How can a binder grip a surface where acidic side chains lie among exposed aromatic rings? The acids invite positive charge, the rings invite nonpolar cover, and many of both sit on loops. This is the problem posed by our target, a DUF6630 family protein from Chryseobacterium.

Target sequence: MEKYVEIIKLLVSNRDEMNSIIDGLIEIKSNPSLYEDTFFRMPDDSQDITWLAMVDILIESGYAFEIDWKEDYSTAKNQTEILLKNKSVSIDIEKDQDLYHLEAGSFFPLLNEKIEKSGYQLLNLDIDSDSYVSILVNNENINKLLSLDDRIKEYR

The starting design is an 85-residue minibinder with three helices: SRRRQRRLAALKAQLAALKRRYQRLLQQLKEAAGSDEDDREFRRRRRFRRRAEETPEEERLDTAMQQAQQQFKVVVAEYRAVAAQ

Every structure and every effect described here comes from computation, not measurement. Each round mutates the running best, which is initially the starting design.

In round 1, the thing to know about Y79F+R80E is that it greatly weakens the predicted interaction. On binder helix 3, Phe79 still rests against target Thr38 but lacks the hydroxyl that bonded to the Leu34 backbone. Binder Arg80 reached target Tyr35, Thr38 and Asp56, whereas Glu80 finds no lasting partner, plausibly because it shares the aspartate's charge. Neither mutation is kept.

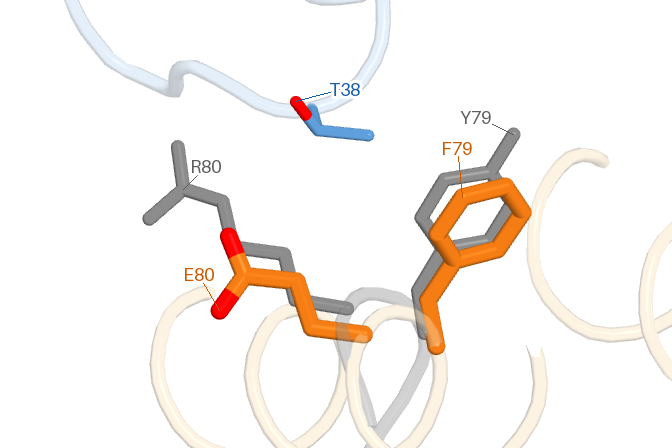
Y79F+R80E near target Thr38, with the old binder overlaid on the new pose, old side chains in gray, new ones in orange and target residues in blue. Dashes in these pictures mark polar contacts in a single prediction; only those that persist from model to model count as bonds in the text.

As for R43F+R46L in round 2, the binder is predicted to end up binding better. On binder helix 2, Arg43 sat beside the like-charged target Arg41; Phe43 instead lies against target Ser129 and Asp130. Binder Leu46 gives up a salt bridge to Asp130 but still touches it and adds target Trp69. Less repulsion and more nonpolar contact may both help. This variant becomes the running best.

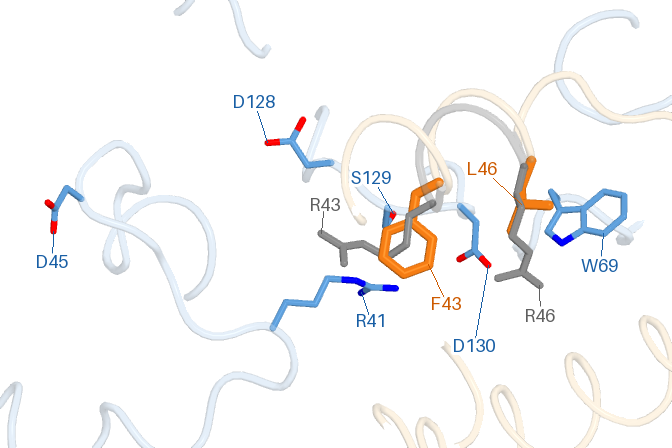
R43F+R46L with target Arg41, Trp69, Ser129 and Asp130.

When Y22D+Q66R is introduced in round 3, modelled binding holds steady. Asp22 on binder helix 1 stays against target Phe40 and pairs with Arg41, while Arg66 on helix 3 touches target Asp68 without the former hydrogen bond. Contacts with target Leu34 and Tyr35 also lapse, so gains and losses may cancel. The running best is unchanged.

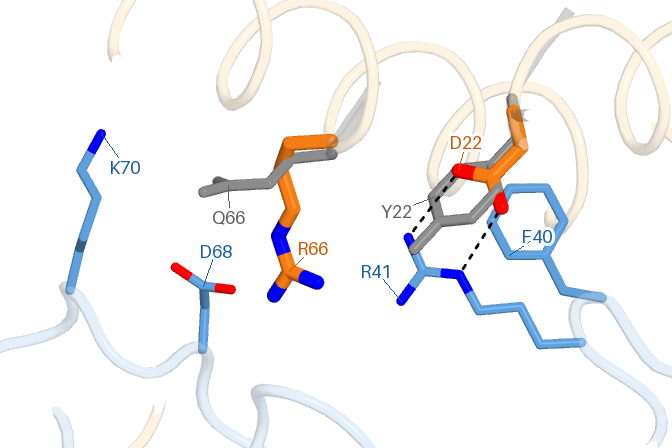
Y22D+Q66R with target Phe40, Arg41 and Asp68.

Introducing L18H+F43Y in round 4 is expected to leave binding intact. Binder Leu18 only grazed target Phe40, so little is lost when His18 finds no partner. Binder Tyr43 covers target Ser129 and Asp130 as phenylalanine did, suggesting that either ring serves. The pair is not adopted.

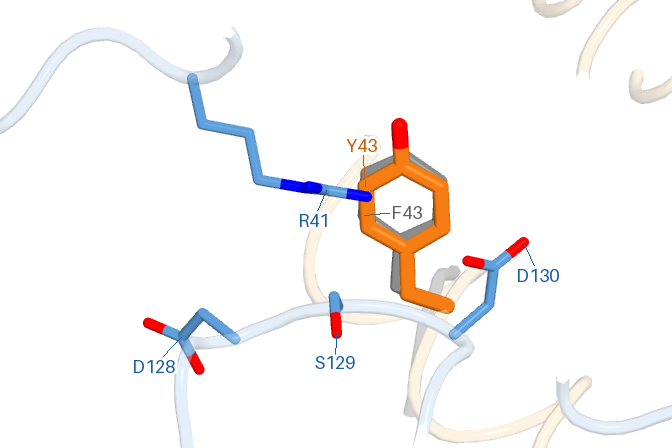
F43Y beside target Ser129 and Asp130.

In round 5, D62E+F72W, when placed in the running best, shifts predicted binding very unfavorably. On binder helix 3, Glu62 keeps the salt bridge to target Lys70, and Trp72 still meets target Thr38, Phe39 and Phe40. These contacts do not explain the drop. The larger side chains may displace other parts of the interface, since binder Lys19 and Glu54 lose contacts. Both mutations are discarded.

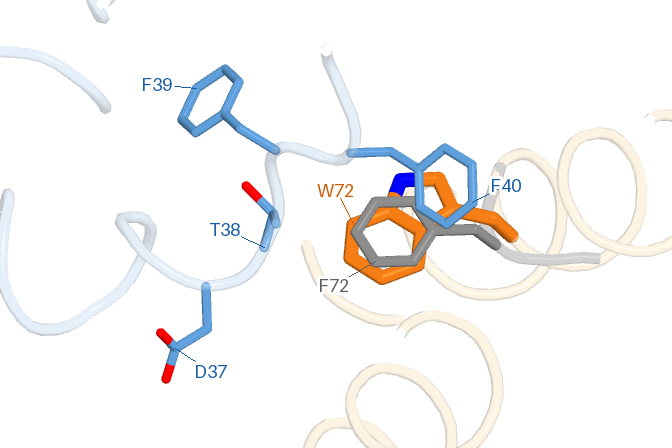
F72W with target Thr38, Phe39 and Phe40.

The Y79Q+R80N variant of round 6 is predicted to be less able to bind. Binder Gln79 loses target Leu34 and merely brushes Thr38, while binder Asn80 holds none of arginine's partners. These smaller polar residues probably lack the surface and reach to span this patch. Tyr79 and Arg80 stay in the binder.

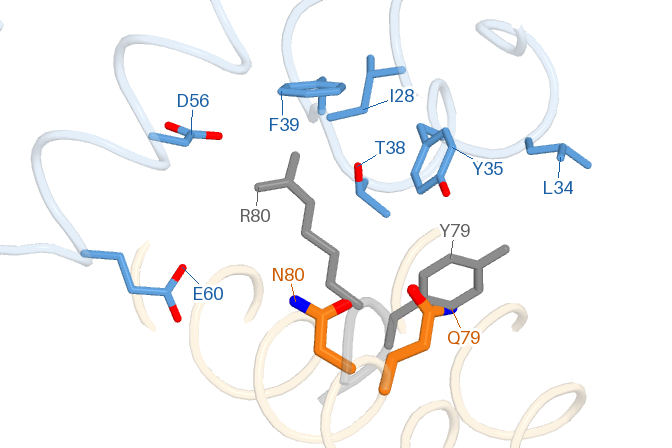
Y79Q+R80N with target Leu34, Tyr35, Thr38 and Asp56.

The thing to know about R49S+Q69F, in round 7, is that it weakens the modelled interaction. In the binder's loop, Arg49 lay against target Trp69, which the short serine hardly reaches. On helix 3, binder Phe69 keeps contact with target Phe40 but also presses on Glu66, a carboxylate to which it offers no hydrogen bond. Either mutation could be responsible, and neither is retained.

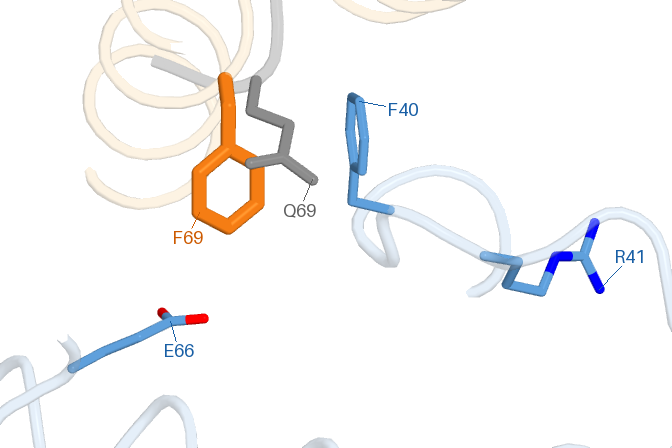
Q69F near target Phe40 and Glu66.

As for round 8's F43R+K73R, the binder ends up with far worse predicted binding. Binder Arg43 loses the ring's contact with target Ser129. Arg73, on binder helix 3, keeps lysine's salt bridge to target Glu66 and adds Asp56. However, both new arginines sit near target Arg41, and repulsion may outweigh the added pairing. The running best stands.

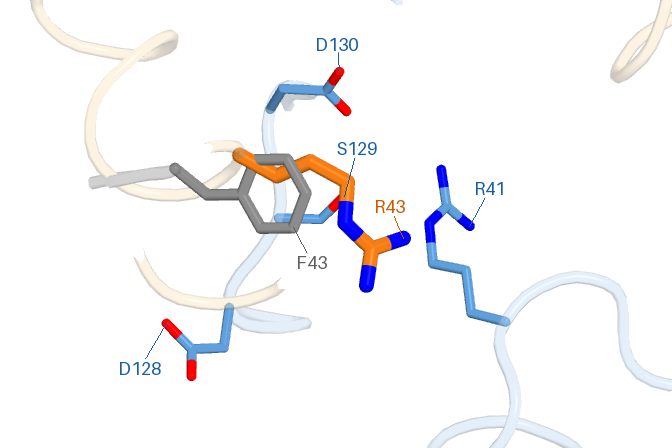
F43R with target Arg41, Ser129 and Asp130.

When Q69F+K73R enters the running best in round 9, computed binding declines. Binder Phe69 again meets target Phe40 and Glu66, while binder Arg73 this time loses the Glu66 salt bridge and only skims target Ile59. That acid thus trades a countercharge for a nonpolar neighbor, a likely penalty. Neither mutation goes forward.

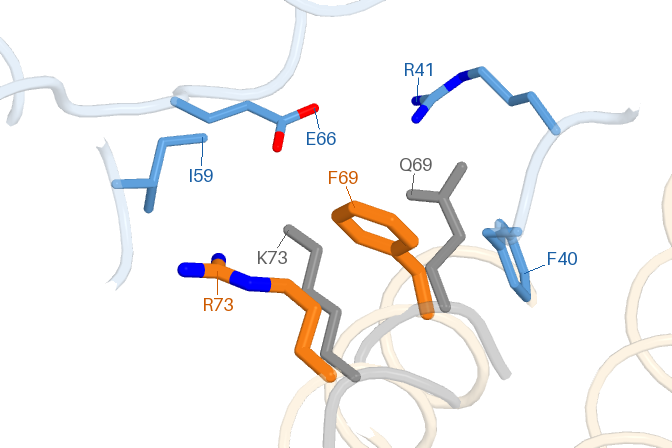
Q69F+K73R with target Phe40, Ile59 and Glu66.

Introducing R44H+A83L in round 10 leaves predicted binding about the same. On binder helix 2, His44 removes a positive charge near target Lys153 but gains no partner. On helix 3, Leu83 touches target Leu34 and Tyr35, as alanine already did. The salt bridge from binder Arg80 to target Asp56 disappears, hinting that it is not essential by itself. The pair is set aside.

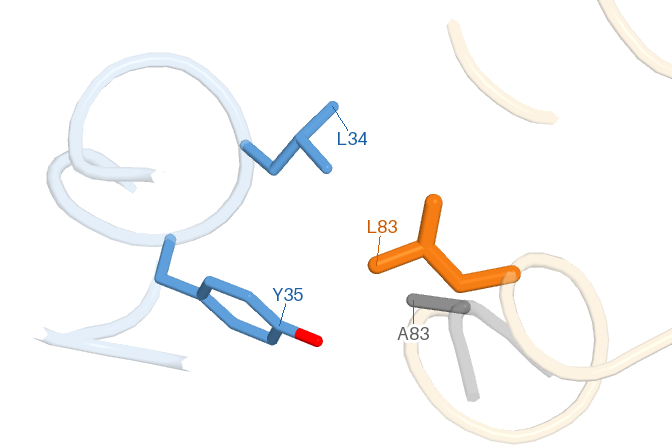
A83L beside target Leu34 and Tyr35.

L46W+R51F, placed in the running best in round 11, shifts modelled binding sharply downward. Binder Trp46 keeps target Trp69 but loses Asp130. In the binder's loop, Arg51 hydrogen-bonded to the backbone of target Lys70, which a phenyl ring cannot do, and Phe51 only grazes target Glu103. Binder Arg47 also lets go of target Tyr132, suggesting a wider disturbance. Both mutations are dropped.

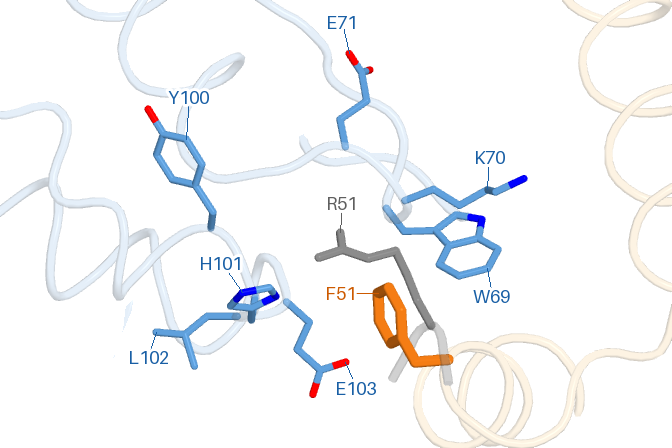
R51F with target Lys70, Tyr100 and Glu103.

The R24Q+F43R variant of round 12 is expected to leave the binder far less able to bind. Position 24, on binder helix 1, makes no lasting target contact before or after. Binder Arg43 again faces target Arg41 and gives up the packing on Ser129 and Asp130. Together with rounds 2 and 8, this points to position 43, although it never changes alone. The running best is retained.

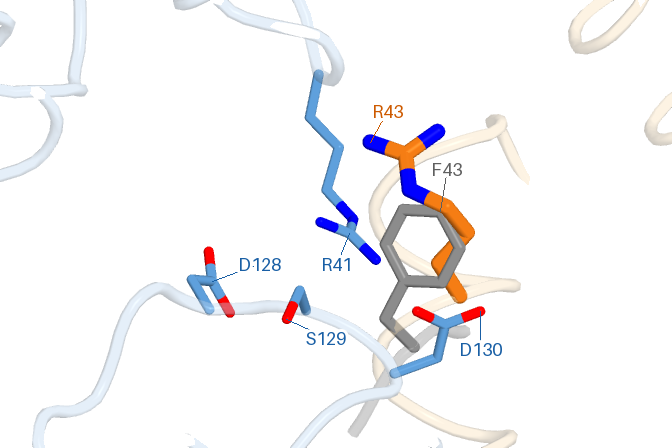
F43R near target Arg41, Asp128, Ser129 and Asp130.

In round 13, the thing to know about L15M+E54Q is that it severely weakens the computed interaction. Met15 on binder helix 1 touches target Thr38 as leucine did. Gln54 in the binder's loop stays against target Trp69 but, being neutral, forfeits the salt bridge to Lys70. That loss is a plausible cause, since the contacts that also lapse at target Leu34 and Tyr35 did so in round 3 without net cost. Neither mutation is kept.

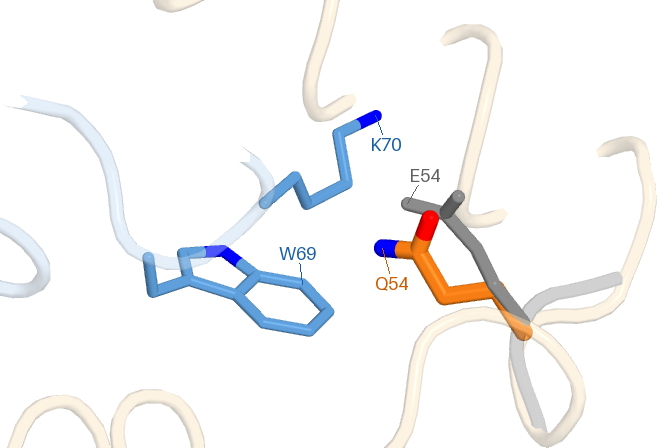
E54Q with target Trp69 and Lys70.

As for F72R+R80M in round 14, the binder is predicted to bind worse. Binder Arg72 stays against target Phe39 and Phe40, bonds to the Thr38 backbone and takes over the Asp56 salt bridge, while binder Met80 keeps only target Tyr35. Binder Lys19 loses its hydrogen bonds to the target backbone. The new polar contacts apparently fail to repay these losses, and the pair is rejected.

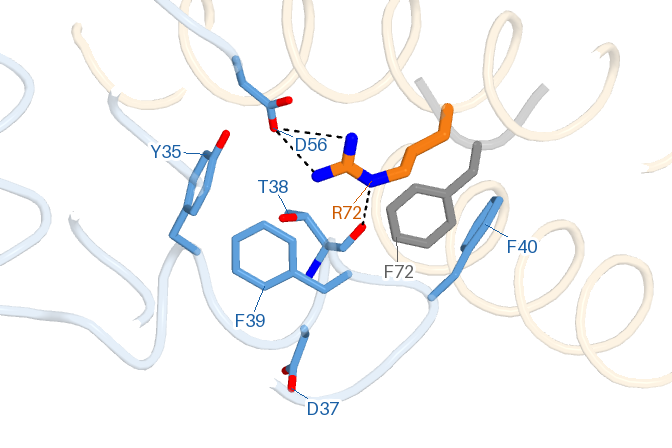
F72R with target Thr38, Phe39, Phe40 and Asp56.

When R50S+Q69K is introduced in round 15, predicted binding improves. Binder loop position 50 only brushes target Trp69 and Glu103 with either residue. Binder Lys69 preserves glutamine's contact with target Phe40 and adds salt bridges to Glu66 and Asp130. A hydrocarbon stem with a charged tip seems well suited to a ring beside acids, though neither mutation is tested alone. Both are carried forward.

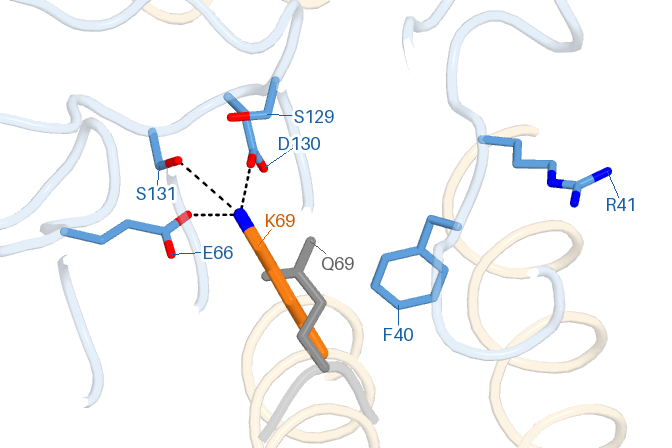
Q69K with target Phe40, Glu66 and Asp130.

The overall best design carries R43F+R46L+R50S+Q69K and is predicted to bind far better than the start: SRRRQRRLAALKAQLAALKRRYQRLLQQLKEAAGSDEDDREFFRRLRFRSRAEETPEEERLDTAMQQAKQQFKVVVAEYRAVAAQ

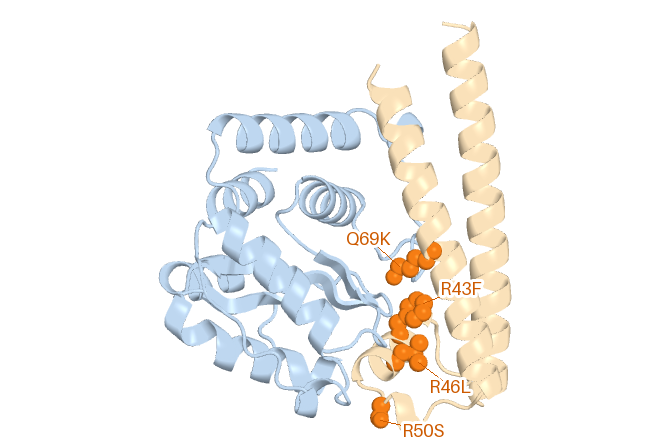
The final complex, with the target in pale blue, the binder in pale orange and the mutated side chains as orange spheres.

The predictions favor a binder that matches charge locally. They favor lysines at binder positions 69 and 73 facing target Glu66, and acids at binder positions 54 and 62 facing target Lys70. For packing, they favor an aromatic ring at binder position 43, Leu46 against target Trp69, and Phe72 over the target's Thr38 to Phe40 loop. Binder Arg47, Arg51, Tyr79 and Arg80 combine packing with hydrogen bonds and appear worth preserving.

With the caution that all mutations come in pairs, the predictions argue against arginine near target Arg41, phenylalanine beside target Glu66, a bulkier or charged residue at binder position 72, and removing hydrogen-bonding or charged groups from binder positions 51, 54, 79 and 80.